User: The target is a TonB family protein from Capnocytophaga.

Target sequence: MLKRLGIEGRVNVSFRIKKDGSTEVIGLRGVDKLLEQEAKRIIESMPKLIPAKQNGKPITVTIAYPIFFKL

Starting nanobody, numbered sequentially along the chain: QVQLVESGGGLVQAGGSLRLSCAASGRNLRFLVMGWFRQAPGKERESVAAITGSGGITHYADSVKGRFTISRDNSKNTVYLQMNSLKPEDTAVYYCAAQDIFGPGPPGDLDYWGQGTQVTVSS

Backbone model:
Amino acid sequence: MLKRLGIEGRVNVSFRIKKDGSTEVIGLRGVDKLLEQEAKRIIESMPKLIPAKQNGKPITVTIAYPIFFKL
Amino acid sequence: QVQLVESGGGLVQAGGSLRLSCAASGRNLRFLVMGWFRQAPGKERESVAAITGSGGITHYADSVKGRFTISRDNSKNTVYLQMNSLKPEDTAVYYCAAQDIFGPGPPGDLDYWGQGTQVTVSS
């Protein structure tokens, strides 16, 4: 049986991947405020991503995704 | 694919210190929540300490609070466990483990485990 340390919880995150590859969190929903802020820090501190493209041109897209902390 | 490799274990006298390292390699390592677990002979594996991807949240088992410190250097993709005031009860194989925050939700085991490094604390 694995004993966990209690860094546990779901955060539903909405964020943009902008044309320059940077990320911006636009929504957070979880029951634990500290985990919400940690999810925001992780996503907004990412190195620039390859942006999505439409007809060869970079575009801004919005991602909604549940993330889980289970340690 | 992520691989975790522990190092820094060894033999130390009670009251001494060791620093364990866990080097992560692979893709998207910034999304890992990482922690240390240990298993003494004849005992179940137990959690020791954990740190989130930014380093903003840490958690410790009661038995190590005030003695052990987990830290993270994302430029090196490495997590450390500074172990001070070591006791013979700390003798165990120490495992690094990691969870991808974009992976499947609960239930389930952690996504990645290292091979372990032995820590022996003599009295």

All structures and effects here are computed predictions for the binding interface, not measurements. What do Arg30Lys and Phe31Val do together in CDR1?

Expert: The pair is predicted to be neutral, so the baseline stays. Lys30 keeps arginine's packing on target Met46 and Pro47 and adds hydrogen bonds to Ser45. Val31 only grazes target Ile42, whereas phenylalanine packs against both Ile42 and Met46. The gain and loss may cancel.

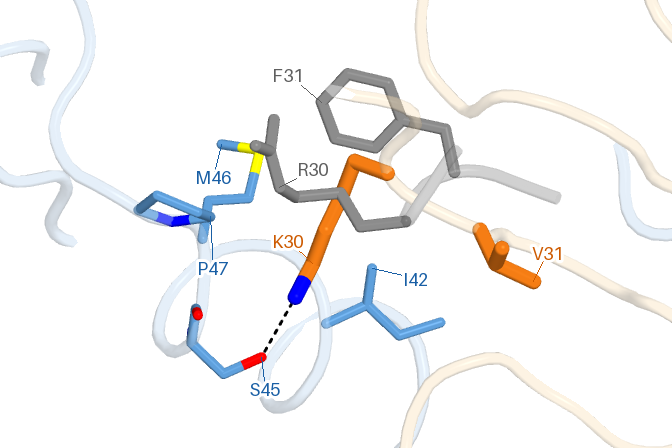
Arg30Lys and Phe31Val beside target Ile42, Ser45, Met46 and Pro47, with old side chains gray, new ones orange and target residues blue. Here and below, any dashes link polar atoms that lie close in one sampled model; the text follows the consensus of the predictions, so the two can differ.

User: What about Gln99His in CDR3?

Expert: Predicted affinity is much higher, and His99 enters the baseline. Glutamine hydrogen-bonds to the backbone of target Phe68 and Lys70 and packs on Lys70. Histidine keeps all of this except the Lys70 bond. Its rigid ring may fit this strand better, but the contacts alone do not explain the gain.

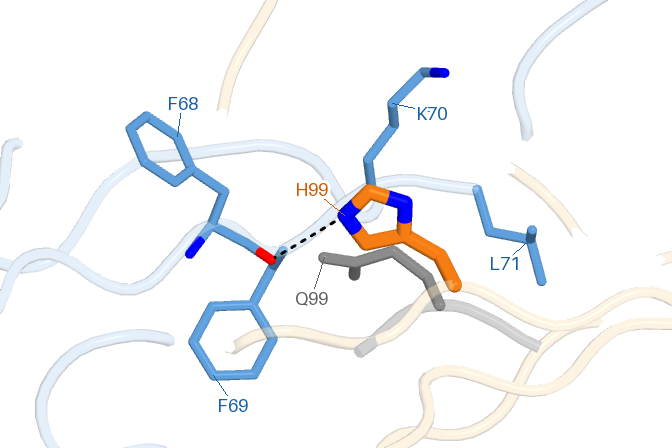
Gln99His with target Phe68, Phe69, Lys70 and Leu71.

User: And Leu110Tyr, further along CDR3?

Expert: This edit is expected to reduce affinity, so Leu110 stays. Leucine has no stable target contact in this baseline, and tyrosine only brushes target Lys70 and Leu71. Binder Thr52 and Ile57 gain packing on Leu71, but Phe37 loses it, and packing on target Ile7 and Phe68 also thins. The ring seems to shift the interface without anchoring itself.

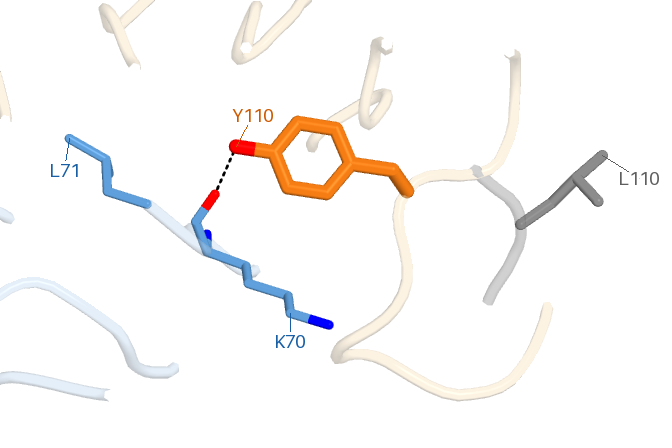
Leu110Tyr near target Lys70 and Leu71, with the old binder overlaid on the new pose.

User: How does His99Asp fare?

Expert: It is predicted to be deleterious, and histidine is kept. Aspartate loses the hydrogen bond to the target's Phe68 backbone and the packing on Lys70, while binder Phe31 leaves target Ile42 and Met46. No salt bridge to Lys70 appears, which suggests that reach and shape matter more here than negative charge.

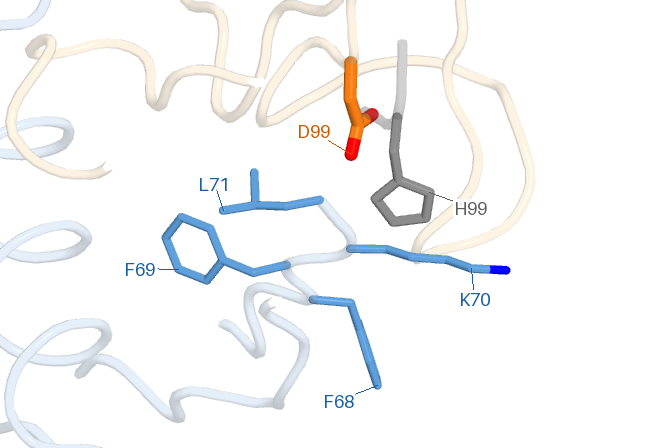
His99Asp beside the target strand from Phe68 to Leu71.

User: What happens with Gly53Asn in CDR2 plus Ile101Arg in CDR3?

Expert: The pair is predicted to be strongly deleterious and is dropped, with no reliable pose emerging. In the baseline, the Gly53 backbone hydrogen-bonds to target Glu38. Ile101 lies against target Ile42, Ile67, Phe68 and Phe69 and forms a backbone hydrogen bond with Phe68. Burying a charge in that hydrophobic patch could be costly, as could crowding Glu38, but this step cannot separate the two.

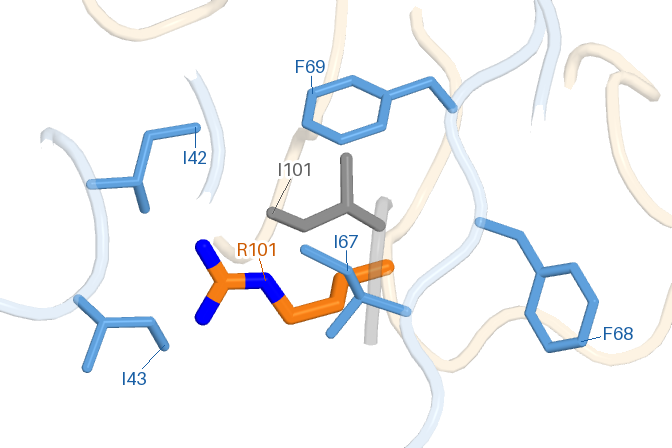
Ile101Arg among target Ile42, Ile43, Ile67, Phe68 and Phe69, with the variant overlaid on the earlier pose.

User: What does Val33Leu do in CDR1?

Expert: Predicted affinity is far lower, so valine remains. Val33 packs on target Phe69 and Leu71, and leucine touches those plus Ile7 and Lys70. More contact need not mean a better fit: the longer side chain may crowd a space that suits valine.

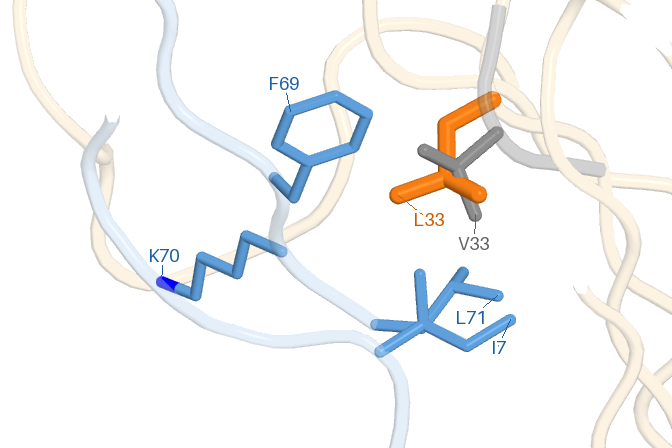
Val33Leu with target Ile7, Phe69, Lys70 and Leu71.

User: And Arg30Ile?

Expert: It is expected to enhance affinity, and Ile30 joins His99 in the baseline. Arginine here hydrogen-bonds to target Ser45 and packs on Met46, whereas isoleucine packs on Ile42 and Ser45. A compact hydrophobic group plausibly suits this helix face better than a flexible, charged one. Binder Gly56 also gains a backbone hydrogen bond to target Glu38, although framework contacts with target Leu2 and Lys3 are lost.

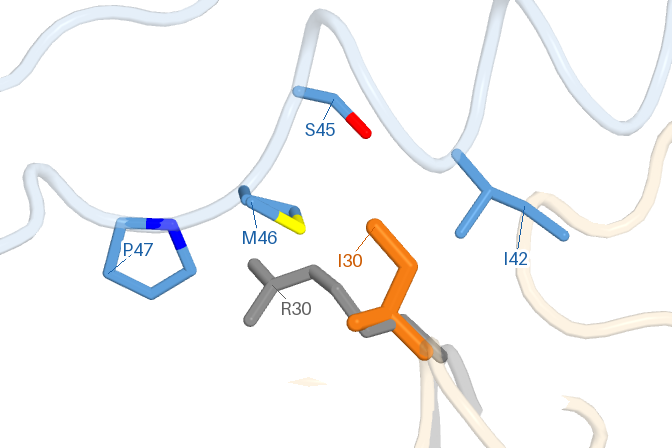
Arg30Ile beside target Ile42, Ser45, Met46 and Pro47.

User: How about Thr52Tyr with Gly53Phe in CDR2?

Expert: Together they are expected to reduce affinity sharply, leaving no trustworthy pose, and neither is kept. Thr52 packs on target Ile7, Glu38 and Phe69, and both it and the Gly53 backbone hydrogen-bond to Glu38. Two aromatic rings probably cannot fit where this loop wraps the glutamate, though either edit could be responsible.

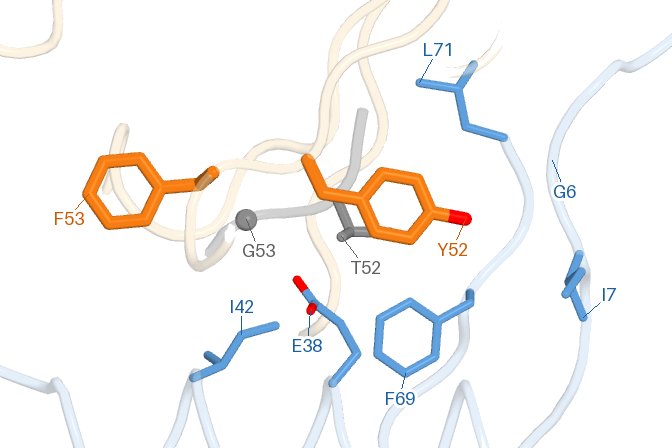
Thr52Tyr and Gly53Phe near target Ile7, Glu38, Ile42, Phe69 and Leu71.

User: What is the effect of Phe102Ile in CDR3?

Expert: Predicted affinity falls steeply, so Phe102 stays. Phenylalanine packs on target Ile43, Tyr65 and Ile67. Isoleucine preserves the backbone hydrogen bond to Tyr65 and touches Tyr65 and Ile67, but no longer reaches Ile43. Binder Ile30 also loses target Ser45. The broad ring seems to cover this patch in a way a smaller, branched group cannot.

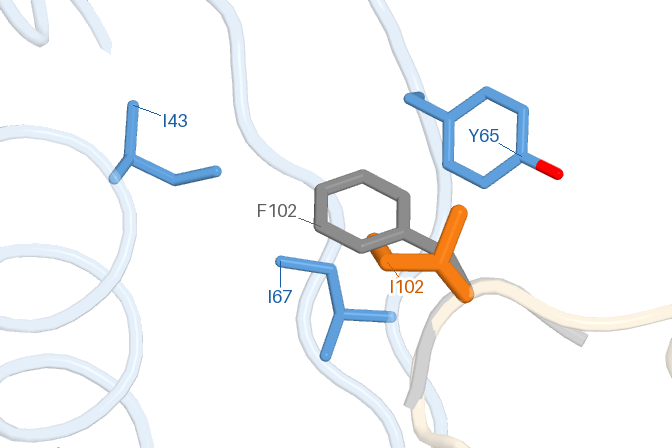
Phe102Ile with target Ile43, Tyr65 and Ile67.

User: And His99Tyr combined with Phe102Ile?

Expert: This combination is also predicted to be strongly deleterious, leaving the baseline unchanged. Tyr99 packs on target Phe68, Phe69 and Lys70 but lacks histidine's backbone hydrogen bond to Phe68. Ile102 packs only on target Tyr65, and binder Asp109 loses a salt bridge to Lys70. Since Phe102Ile alone has a large predicted cost, tyrosine's own effect is unclear.

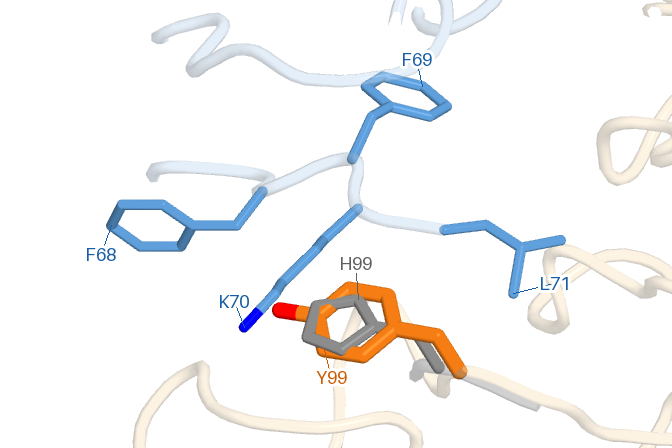
His99Tyr beside target Phe68, Phe69, Lys70 and Leu71.

User: What about Gly103Leu together with Leu110Tyr, both in CDR3?

Expert: The pair is predicted to be beneficial, and both edits enter the baseline. Like glycine, Leu103 makes only glancing contact with target Phe68. Tyr110 now packs on target Lys70 and hydrogen-bonds to its backbone, where leucine has no lasting contact. Binder Ala50, Thr52 and Ile57 gain packing on target Leu71, while Phe37 loses it and Val33 leaves Phe69.

Leu103 might shape the loop so that tyrosine can settle. However, the earlier Leu110Tyr step also lacks Ile30, so neither edit can take the credit alone.

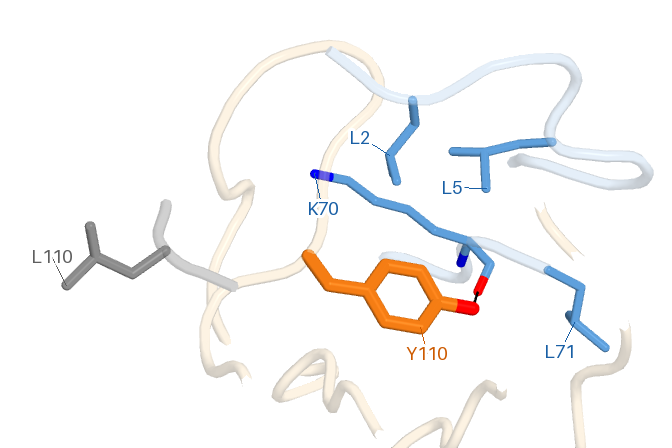
Leu110Tyr with target Leu2, Leu5, Lys70 and Leu71, with the old binder overlaid on the new pose.

User: How does Val33Thr compare?

Expert: Predicted affinity is much lower, with no dependable pose, and Val33 is retained. Threonine is about valine's size but puts a hydroxyl where valine packs against target Leu71. Taken with the leucine result, this suggests the position needs to be both small and nonpolar.

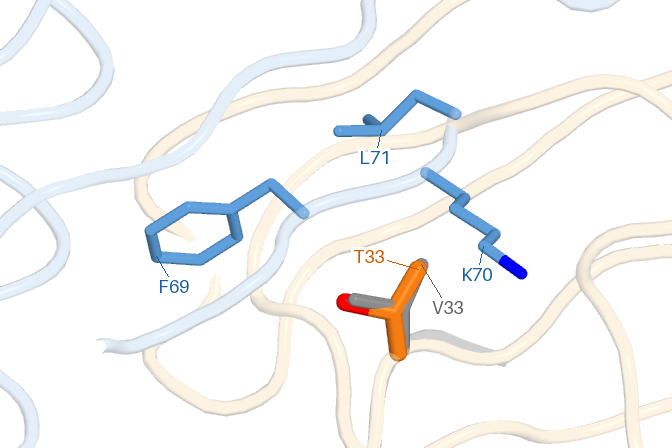
Val33Thr near target Phe69, Lys70 and Leu71, with the variant overlaid on the earlier pose.

User: And Asn28Thr in CDR1?

Expert: It is predicted to be deleterious, so Asn28 stays. Asparagine just skims target Pro47, and threonine makes no persistent contact. So small a change at the interface does not readily explain the loss.

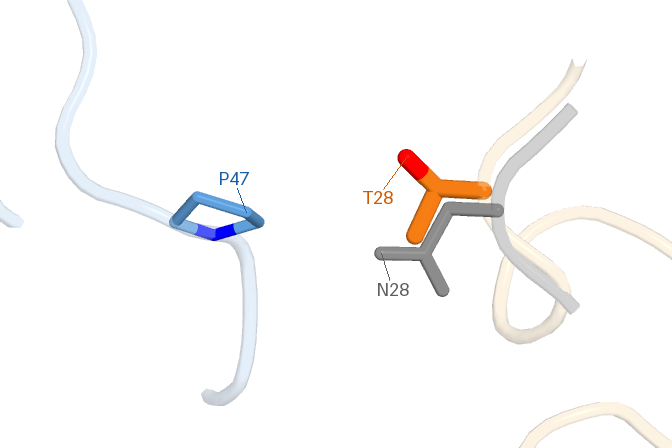
Asn28Thr near target Pro47.

User: What does Ile57Asn do in CDR2?

Expert: It is expected to reduce affinity greatly and is not kept. Ile57 packs on target Leu34, Leu35, Glu38 and Leu71. Asparagine only brushes Leu34, Glu38, Arg41 and Leu71, and binder His59 loses target Ile7. A polar amide is probably a poor partner for this cluster of leucines.

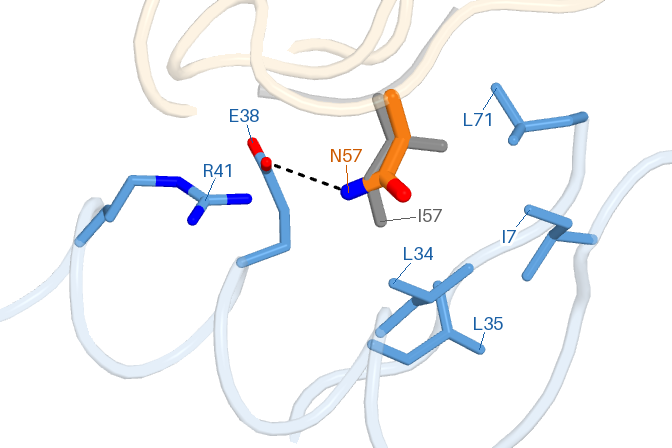
Ile57Asn among target Ile7, Leu34, Leu35, Glu38, Arg41 and Leu71.

User: What about Ile57Phe?

Expert: Predicted affinity is again far lower, and isoleucine remains. Phenylalanine packs on target Leu34 and Glu38 but misses Leu35 and Leu71. Binder Gly53 loses its hydrogen bond to Glu38, Ser54 its packing on Arg41, and His59 its contact with Ile7. The site appears to need isoleucine's shape as well as its hydrophobicity.

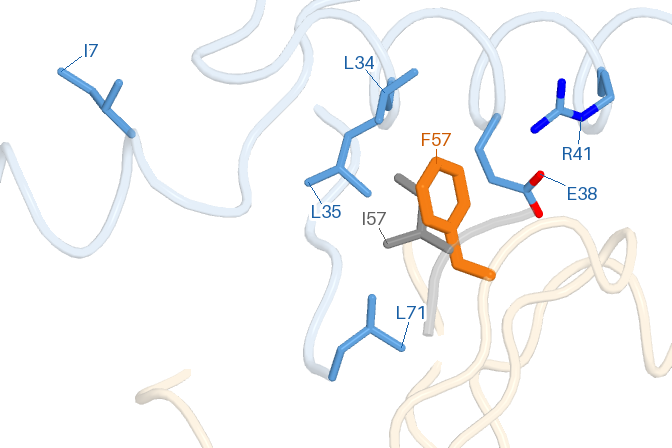
Ile57Phe among target Ile7, Leu34, Leu35, Glu38, Arg41 and Leu71.

User: And Gly55Ser in the same loop?

Expert: This edit is predicted to be neutral, so the baseline keeps Gly55. Glycine hardly touches target Glu38, whereas serine hydrogen-bonds to it through both backbone and side chain and packs on Arg41. But binder Ser54 loses its own side-chain bond to Glu38 and its Arg41 packing, so the contacts seem merely to pass between neighbors.

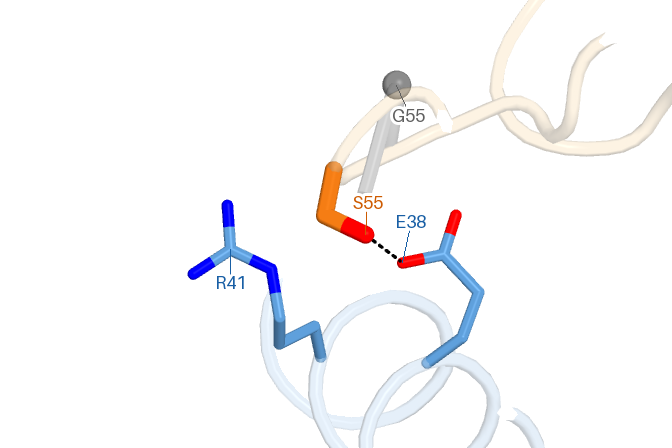
Gly55Ser with target Glu38 and Arg41.

User: Which design is best overall, and what does this target want from a binder?

Expert: The best design carries Arg30Ile, Gln99His, Gly103Leu and Leu110Tyr. Its predicted affinity is much higher than the starting nanobody's, and its modelled interface is moderately confident.

Final sequence: QVQLVESGGGLVQAGGSLRLSCAASGRNLIFLVMGWFRQAPGKERESVAAITGSGGITHYADSVKGRFTISRDNSKNTVYLQMNSLKPEDTAVYYCAAHDIFLPGPPGDYDYWGQGTQVTVSS

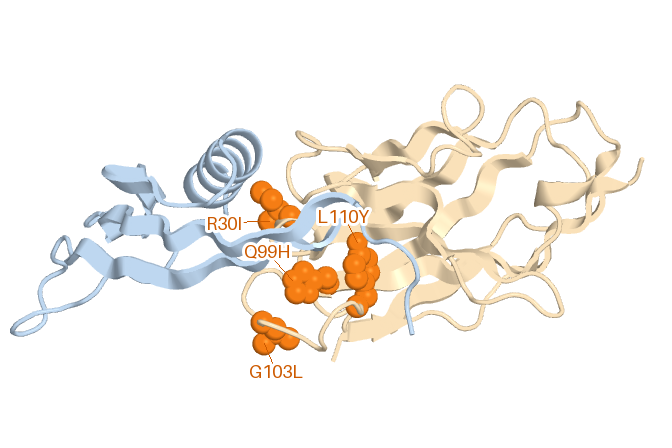
The whole final complex, with the target pale blue, the binder pale orange and side chains that differ from the start as orange spheres.

The predictions favor a CDR3 that follows the target strand from Tyr65 to Lys70. His99 and the Ile101 backbone hydrogen-bond to target Phe68, the Ile101 side chain covers Ile42, Ile67 and Phe69, and aromatic Phe102 lies on Tyr65 and Ile67. Tyr110 engages target Lys70, but is favored only in the design that also has Leu103 and Ile30.

In CDR1 and CDR2, they favor closely fitted aliphatic side chains: Ile30 against target Ile42, Val33 against Leu71, and Ile57 among Leu34, Leu35 and Leu71. Small residues at binder positions 52 to 56 supply hydrogen bonds around target Glu38.

The predictions argue against larger or polar replacements at binder positions 33 and 57, aspartate at 99 and isoleucine at 102. The paired edits also caution against bulk at 52 and 53 and charge at 101. Throughout, fit appears to matter more than added contacts.